# Side-chain changes in a minibinder against mouse profilin-2

The target is mouse profilin-2, a small protein that binds actin and proline-rich sequences. Its site combines aromatic residues from the terminal helices and a nearby strand with loops carrying charged side chains.

Target sequence: AGWQSYVDNLMCDGCCQEAAIVGYCDAKYVWAATAGGVFQSITPVEIDMIVGKDREGFFTNGLTLGAKKCSVIRDSLYVDGDCTMDIRTKSQGGEPTYNVAVGRAGRVLVFVMGKEGVHGGGLNKKAYSMAKYLRDSGF

Starting binder, 88 residues: SPENIVSEADLAELRRLHAELMRLAKRLGIPSGDIRAIFRFALREIKASGSRAKALRLRSQLQQAISLLKGPKGEKATAADVVPILVQ

Predicted structure:
Amino acid sequence: AGWQSYVDNLMCDGCCQEAAIVGYCDAKYVWAATAGGVFQSITPVEIDMIVGKDREGFFTNGLTLGAKKCSVIRDSLYVDGDCTMDIRTKSQGGEPTYNVAVGRAGRVLVFVMGKEGVHGGGLNKKAYSMAKYLRDSGF
Amino acid sequence: SPENIVSEADLAELRRLHAELMRLAKRLGIPSGDIRAIFRFALREIKASGSRAKALRLRSQLQQAISLLKGPKGEKATAADVVPILVQ
Repeated sequence: AGWQSYVDNLMCDGCCQEAAIVGYCDAKYVWAATAGGVFQSITPVEIDMIVGKDREGFFTNGLTLGAKKCSVIRDSLYVDGDCTMDIRTKSQGGEPTYNVAVGRAGRVLVFVMGKEGVHGGGLNKKAYSMAKYLRDSGF
Repeated sequence: SPENIVSEADLAELRRLHAELMRLAKRLGIPSGDIRAIFRFALREIKASGSRAKALRLRSQLQQAISLLKGPKGEKATAADVVPILVQ
């Protein structure tokens, strides 16, 4: 029950290795996340990078999610009608890269990370749809 | 059975506890927008389901948050201390 049910919903089709709901207003921390992944360790500084007014620096410098280094592929987080961001993990030591989508509601962010080989477009739609639902619910 | 179905008395108690939490948050300078949004949504879900179990869980969460803010750590508490209690 509780906010974990949204994470479970995001995970239920088997495409994602982890998901999270993250507050970015008053309580800047992870409200719910898949246990054992990187999203559970997202920090307030990492949240600020995602929602911050500087929409350029992360293209040059990357960003981190739970200390995992990532590249930003596309940023539409503050584009009305979209409110999403596409991110990809960086490979360290030959591991696969994974696509990540972020959806922005009014008070929370929706994060999904795909399994190996899962395309970013489907993840984007998933993050978008949950973020829209939560925004329409007052979040 | 009536013990499984949320009553008007249950809802009134939730609103009373929420008001007390909001007063404490205001007194302590804790931003309350997330707290308010969580309560409104949870109350809507309880009303839609009729579930007394959900109401009692929210009651317990509100009581825990109030107890935190009245306790020795309340003076230094932030939204990041309160909201986890409400979203678990």

At the start, binder helix 2 lays Ala37, Ile38 and Phe41 against a surface formed by target Tyr6, Trp31, Ser137 and Phe139, while its Asp34 forms a salt bridge with target Arg107. Helix 4 covers target Trp3, Asp26, Ala27, Tyr29 and Trp31. All structures here are predicted, and every binding outcome is computed from them rather than measured.

## Design 1: Pro31 to Tyr, Val83 to Met, Val87 to Ile

These three changes likely make a far poorer binder than the starting design, which remains the working design. Tyr31 only grazes target Asp26, where proline had packed, and Met83 loses target Tyr29, while Ile87 keeps both target tryptophans. The larger side chains may fit less closely, but their effects cannot be separated.

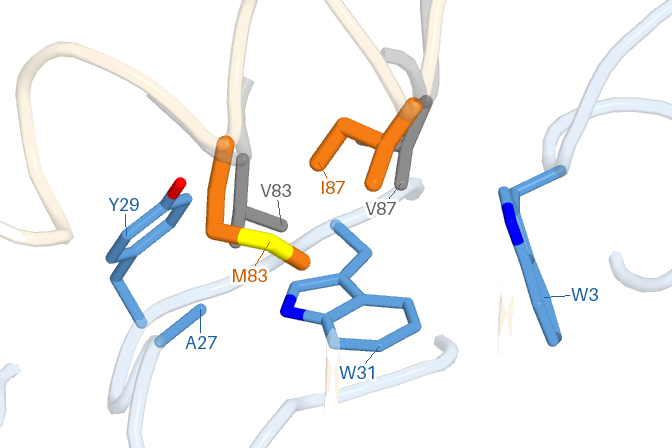
Val87 to Ile and Val83 to Met, with old side chains gray, new ones orange, and target Trp3, Ala27, Tyr29 and Trp31 blue. Here and below, any dashes link polar atoms that lie close in one sampled model; a bond that most other predictions lack is treated as absent in the text.

## Design 2: Val83 to Phe

With Val83 to Phe, the modelled complex seems more loosely bound, so valine stays. The ring reaches target Asp26 but gives up target Trp31, which also loses its packing against binder Asp34 and Ile38. A compact side chain here probably lets both helices settle around that tryptophan.

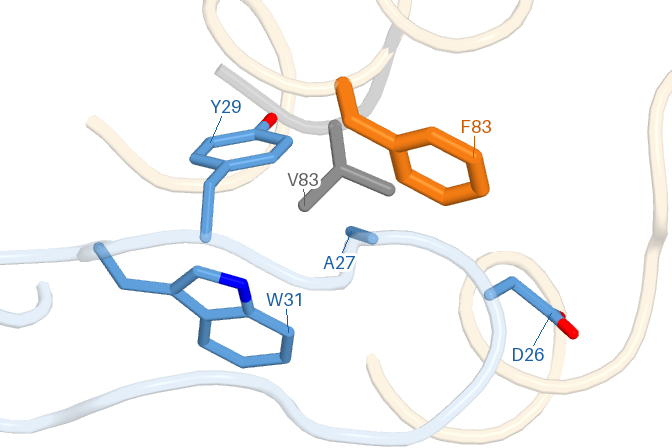
Val83 to Phe beside target Asp26, Ala27, Tyr29 and Trp31.

## Design 3: Arg44 to Asp, Ala79 to Lys

Compared with the working design, the binder carrying this pair shows essentially no change in predicted affinity, and neither change is kept. Position 44 loses its hydrogen bond to the backbone of target Ser137, and position 79 leaves target Asp26 and Ala27. A new backbone hydrogen bond between binder Val87 and target Trp3 may compensate.

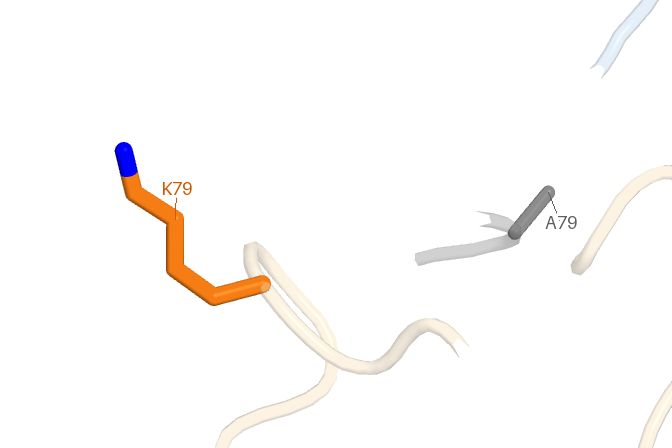
Ala79 to Lys, with the old binder laid onto the new pose and no target residue near enough to draw.

## Design 4: Arg44 to Lys

Arg44 to Lys is predicted to leave the binder no more or less sticky toward the target, and arginine stays. The hydrogen bond to the backbone of target Ser137 disappears with nothing in its place, suggesting that it contributes little.

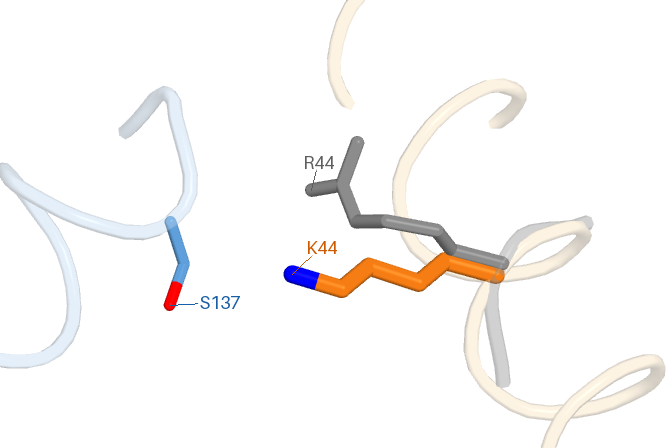
Arg44 to Lys near target Ser137.

## Design 5: Phe41 to Leu

With Phe41 to Leu in place, predicted binding is slightly stronger, and this becomes the working design. Leucine keeps target Phe139 and trades target Tyr6 and Ser137 for Trp3. Binder Glu45 gains a hydrogen bond to target Tyr6, and binder Arg57 meets target Ala1. The smaller hydrophobic side chain may seat helix 2 more comfortably among the rings.

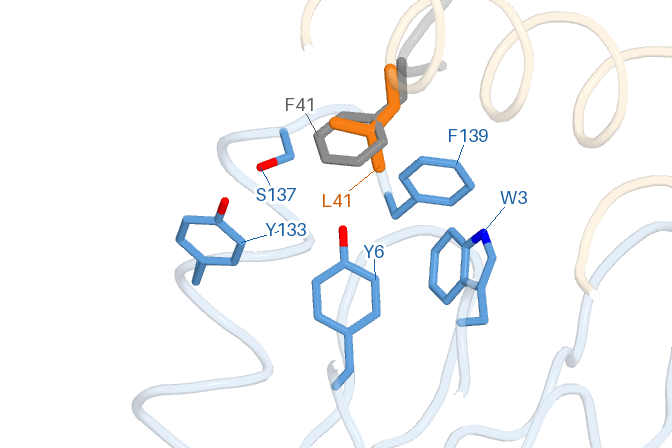
Phe41 to Leu among target Trp3, Tyr6, Tyr133, Ser137 and Phe139.

## Design 6: Arg44 to Lys, Ala79 to Ser

Together these changes likely give a poorer binder than the working design, and they are set aside. Lys44 loses the bond to the backbone of target Ser137, while Ser79 rests on target Asp26 and Ala27 as alanine did. Since losing that bond was harmless earlier, the contacts do not explain the decline.

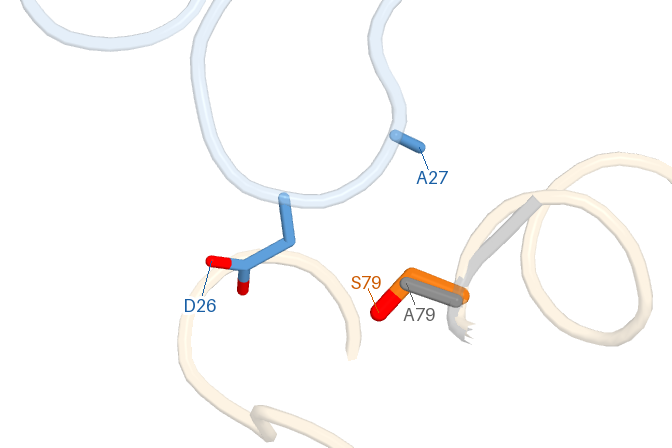
Ala79 to Ser against target Asp26 and Ala27.

## Design 7: Ala80 to Glu

With Ala80 to Glu, the predicted complex seems just as tightly bound, and the change is not adopted. Alanine made no lasting contact, whereas glutamate touches target Ala27 and hydrogen-bonds to the backbone of target Lys28. Binder Arg57 meanwhile leaves target Ala1, possibly offsetting the gain.

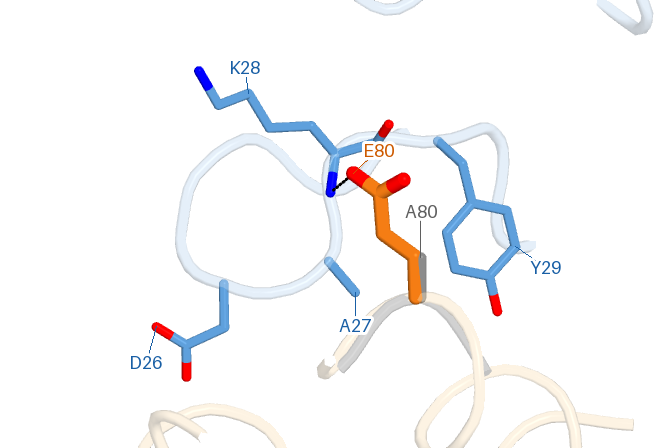
Ala80 to Glu beside target Asp26, Ala27, Lys28 and Tyr29.

## Design 8: Ala79 to Ser, Pro84 to Arg

The binder carrying this pair shows a gain in predicted affinity and becomes the working design. Ser79 keeps alanine's contacts. Arg84 lies against target Tyr29, as proline did, and adds a hydrogen bond to it through its own backbone; binder Ala80 now meets that ring too. Replacing proline frees a backbone amide, a plausible source of the gain, although Arg84 is not tested alone.

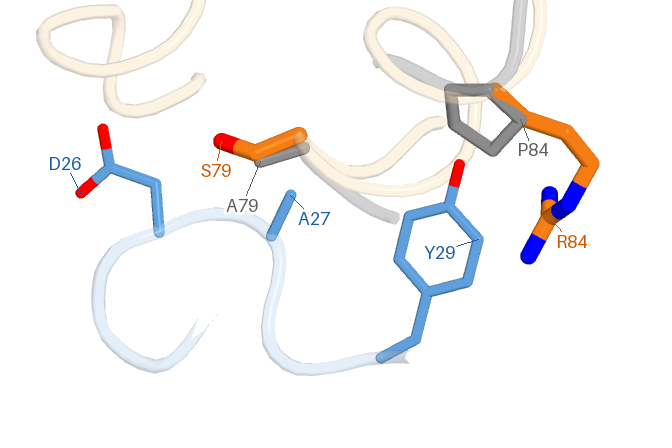
Ala79 to Ser and Pro84 to Arg with target Asp26, Ala27 and Tyr29.

## Design 9: Arg27, Arg44 and Arg57 to Lys

With three lysines replacing arginines, the binder is likely on par with the working design, which stands. Position 27 has no stable target contact either way, position 44 loses a faint touch on target Ser137, and position 57 goes from packing against target Ala1 to skimming Ala1 and Gly2. These charge-preserving swaps appear peripheral.

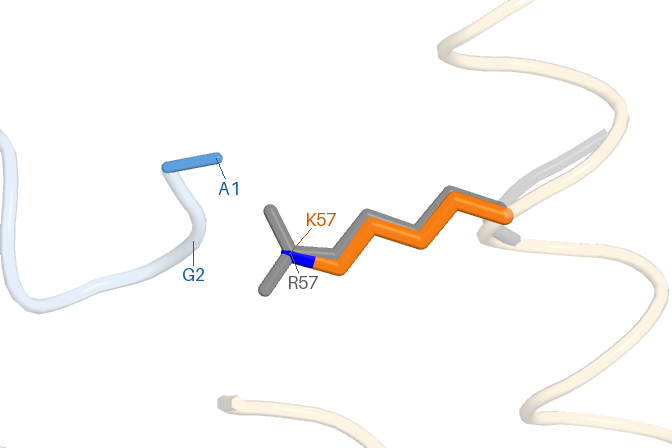
Arg57 to Lys near target Ala1 and Gly2.

## Design 10: Arg57 to His, Ala80 to Glu

With these two changes, the modelled complex seems as tightly bound as before, and neither is kept. His57 leaves target Ala1 and only brushes Gly2. Glu80 holds target Tyr29 but not Ala27, and binder Val83 loses that tyrosine. New contacts from binder Leu41 to target Tyr6 and binder Arg44 to target Ser137 may balance the losses.

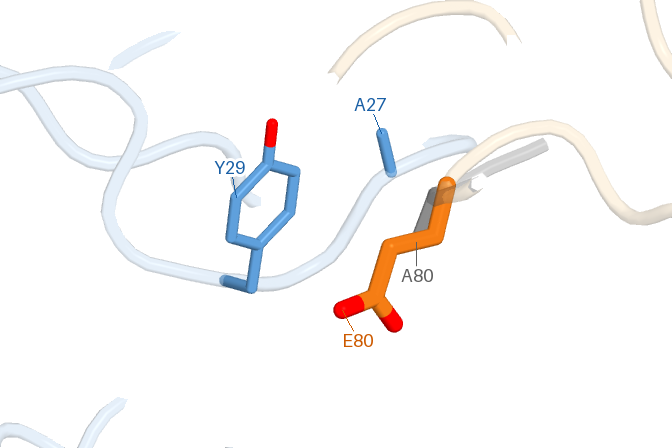
Ala80 to Glu beside target Ala27 and Tyr29.

## Design 11: Ser79 to Asn

Ser79 to Asn is predicted to render the binder far less sticky toward the target, so serine stays. Serine sat against target Asp26 and Ala27, but the new binder cannot be placed reliably, leaving the cause unclear. Size alone is an unlikely explanation, since lysine was tolerated here in design 3.

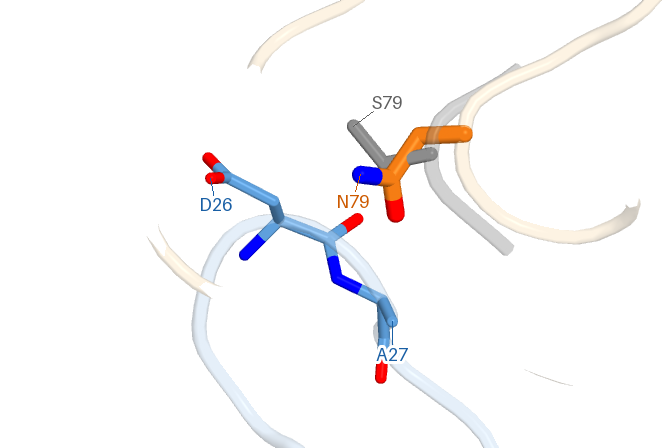
Ser79 to Asn with target Asp26 and Ala27.

## Design 12: Arg40 to Lys, Arg44 to Lys, Ala80 to Glu

With these changes in place, computed binding is slightly stronger, and all three enter the working design. Lys40 comes just within reach of target Ser137, and Lys44 hydrogen-bonds to that serine, which Arg44 only grazed. Glu80 retains target Tyr29 but not Ala27. Binder Leu41 gains target Tyr6, and binder Glu45 bonds to target Tyr133. The added bonds along helix 2 may help, but no single change can be credited.

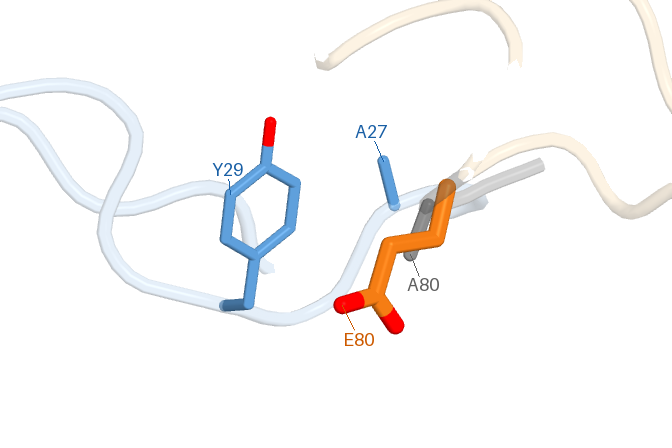
Ala80 to Glu near target Ala27 and Tyr29.

## Design 13: Pro31 to Tyr, Gly33 to Glu, Asp34 to Tyr

This trio likely makes a far poorer binder and is not carried forward. Tyr31 loses target Asp26. Glu33 takes over the salt bridge to target Arg107 but lacks glycine's backbone bond to target Asp26. Tyr34 packs broadly and bonds to that aspartate, yet loses Asp34's bonds to the backbone of target Asp26 and Ala27. Extra packing seems a poor substitute for this polar network, although contacts made by binder Ile38, Leu41 and Lys44 also suffer.

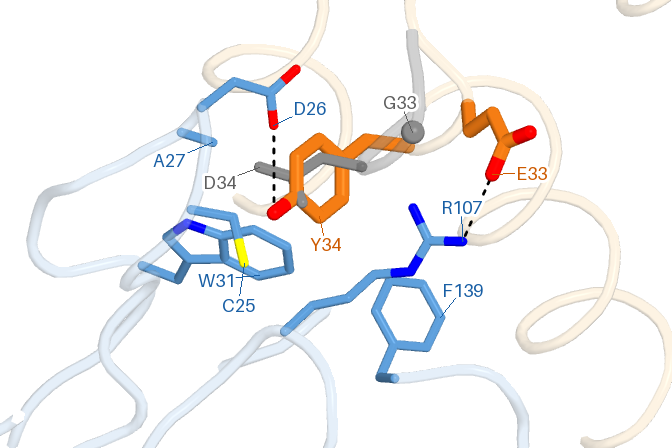
Asp34 to Tyr and Gly33 to Glu among target Asp26, Ala27, Trp31, Arg107 and Phe139.

## Design 14: Pro31 to Tyr, Ile38 to Trp, Glu45 to Phe

With these aromatic replacements, the predicted complex seems far more loosely bound, and the working design stands. No dependable pose emerges, so the new contacts are unknown. Tryptophan may crowd the space Ile38 filled against target Trp31 and Phe139, and phenylalanine cannot make Glu45's hydrogen bonds to target Tyr6 and Tyr133. Losing Pro31 beside target Asp26 may also contribute.

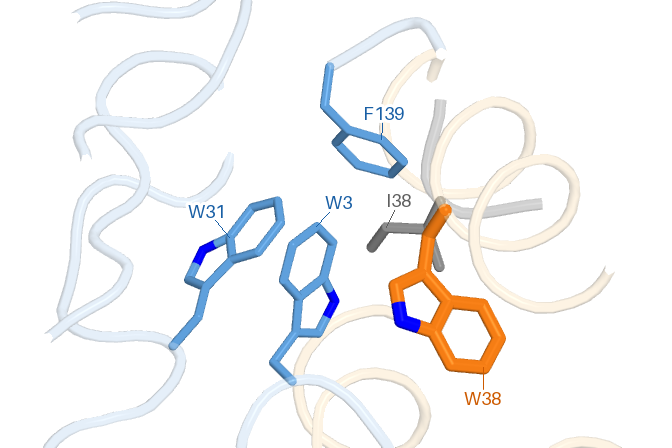
Ile38 to Trp with target Trp3, Trp31 and Phe139.

## Design 15: Arg27 to Lys, Arg57 to His, Gln64 to Glu

Relative to the working design, the binder carrying these changes shows about the same predicted affinity, and they are not kept. Positions 27 and 64 make no persistent target contact before or after. His57 exchanges packing against target Ala1 for a glancing touch on Gly2, again suggesting that this edge matters little.

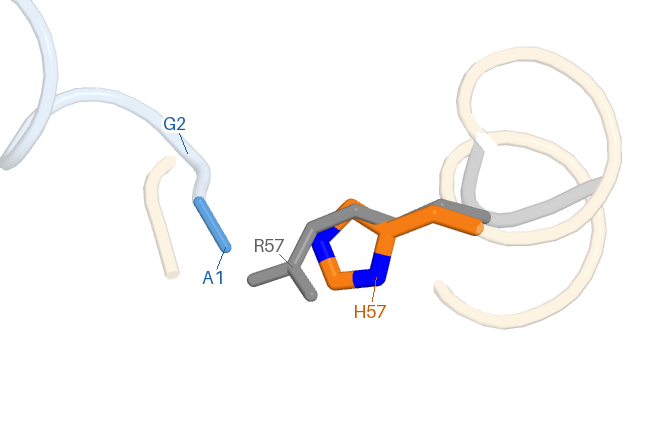
Arg57 to His near target Ala1 and Gly2.

## The resulting binder and what the target favors

Design 12 is the best overall, with far stronger predicted binding than the start and a confidently modelled interface. It carries Arg40 to Lys, Phe41 to Leu, Arg44 to Lys, Ala79 to Ser, Ala80 to Glu and Pro84 to Arg.

Final sequence: SPENIVSEADLAELRRLHAELMRLAKRLGIPSGDIRAIFKLALKEIKASGSRAKALRLRSQLQQAISLLKGPKGEKATSEDVVRILVQ

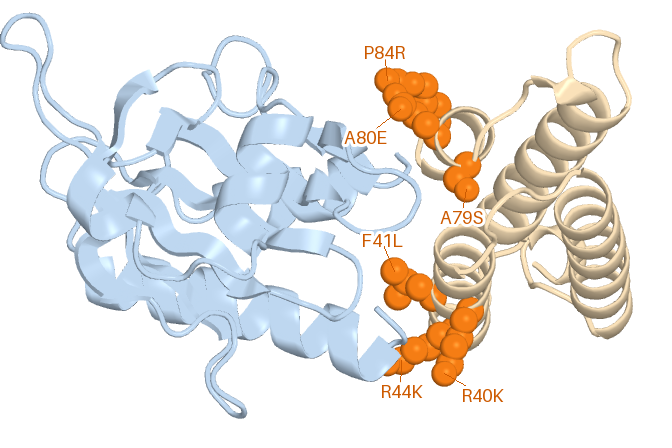
The final complex, with the target pale blue, the binder pale orange, and side chains that differ from the start as orange spheres.

The predictions favor moderately sized aliphatic side chains against the target's aromatic surface: binder Ile38, Leu41, Val83 and Val87. Around that core they favor binder Pro31, Gly33 and Asp34 at the patch formed by target Asp26 and Arg107, binder Glu45 bonding to target Tyr6 and Tyr133, and binder Arg84, with its free backbone amide, beside target Tyr29. Binder positions 27, 44, 57 and 64 appear tolerant of the polar replacements tried.

They disfavor phenylalanine at binder position 83 and asparagine at 79, where the best design has serine. Aromatic replacements at binder positions 31, 34, 38 and 45 also look best avoided, although that evidence comes only from combined changes.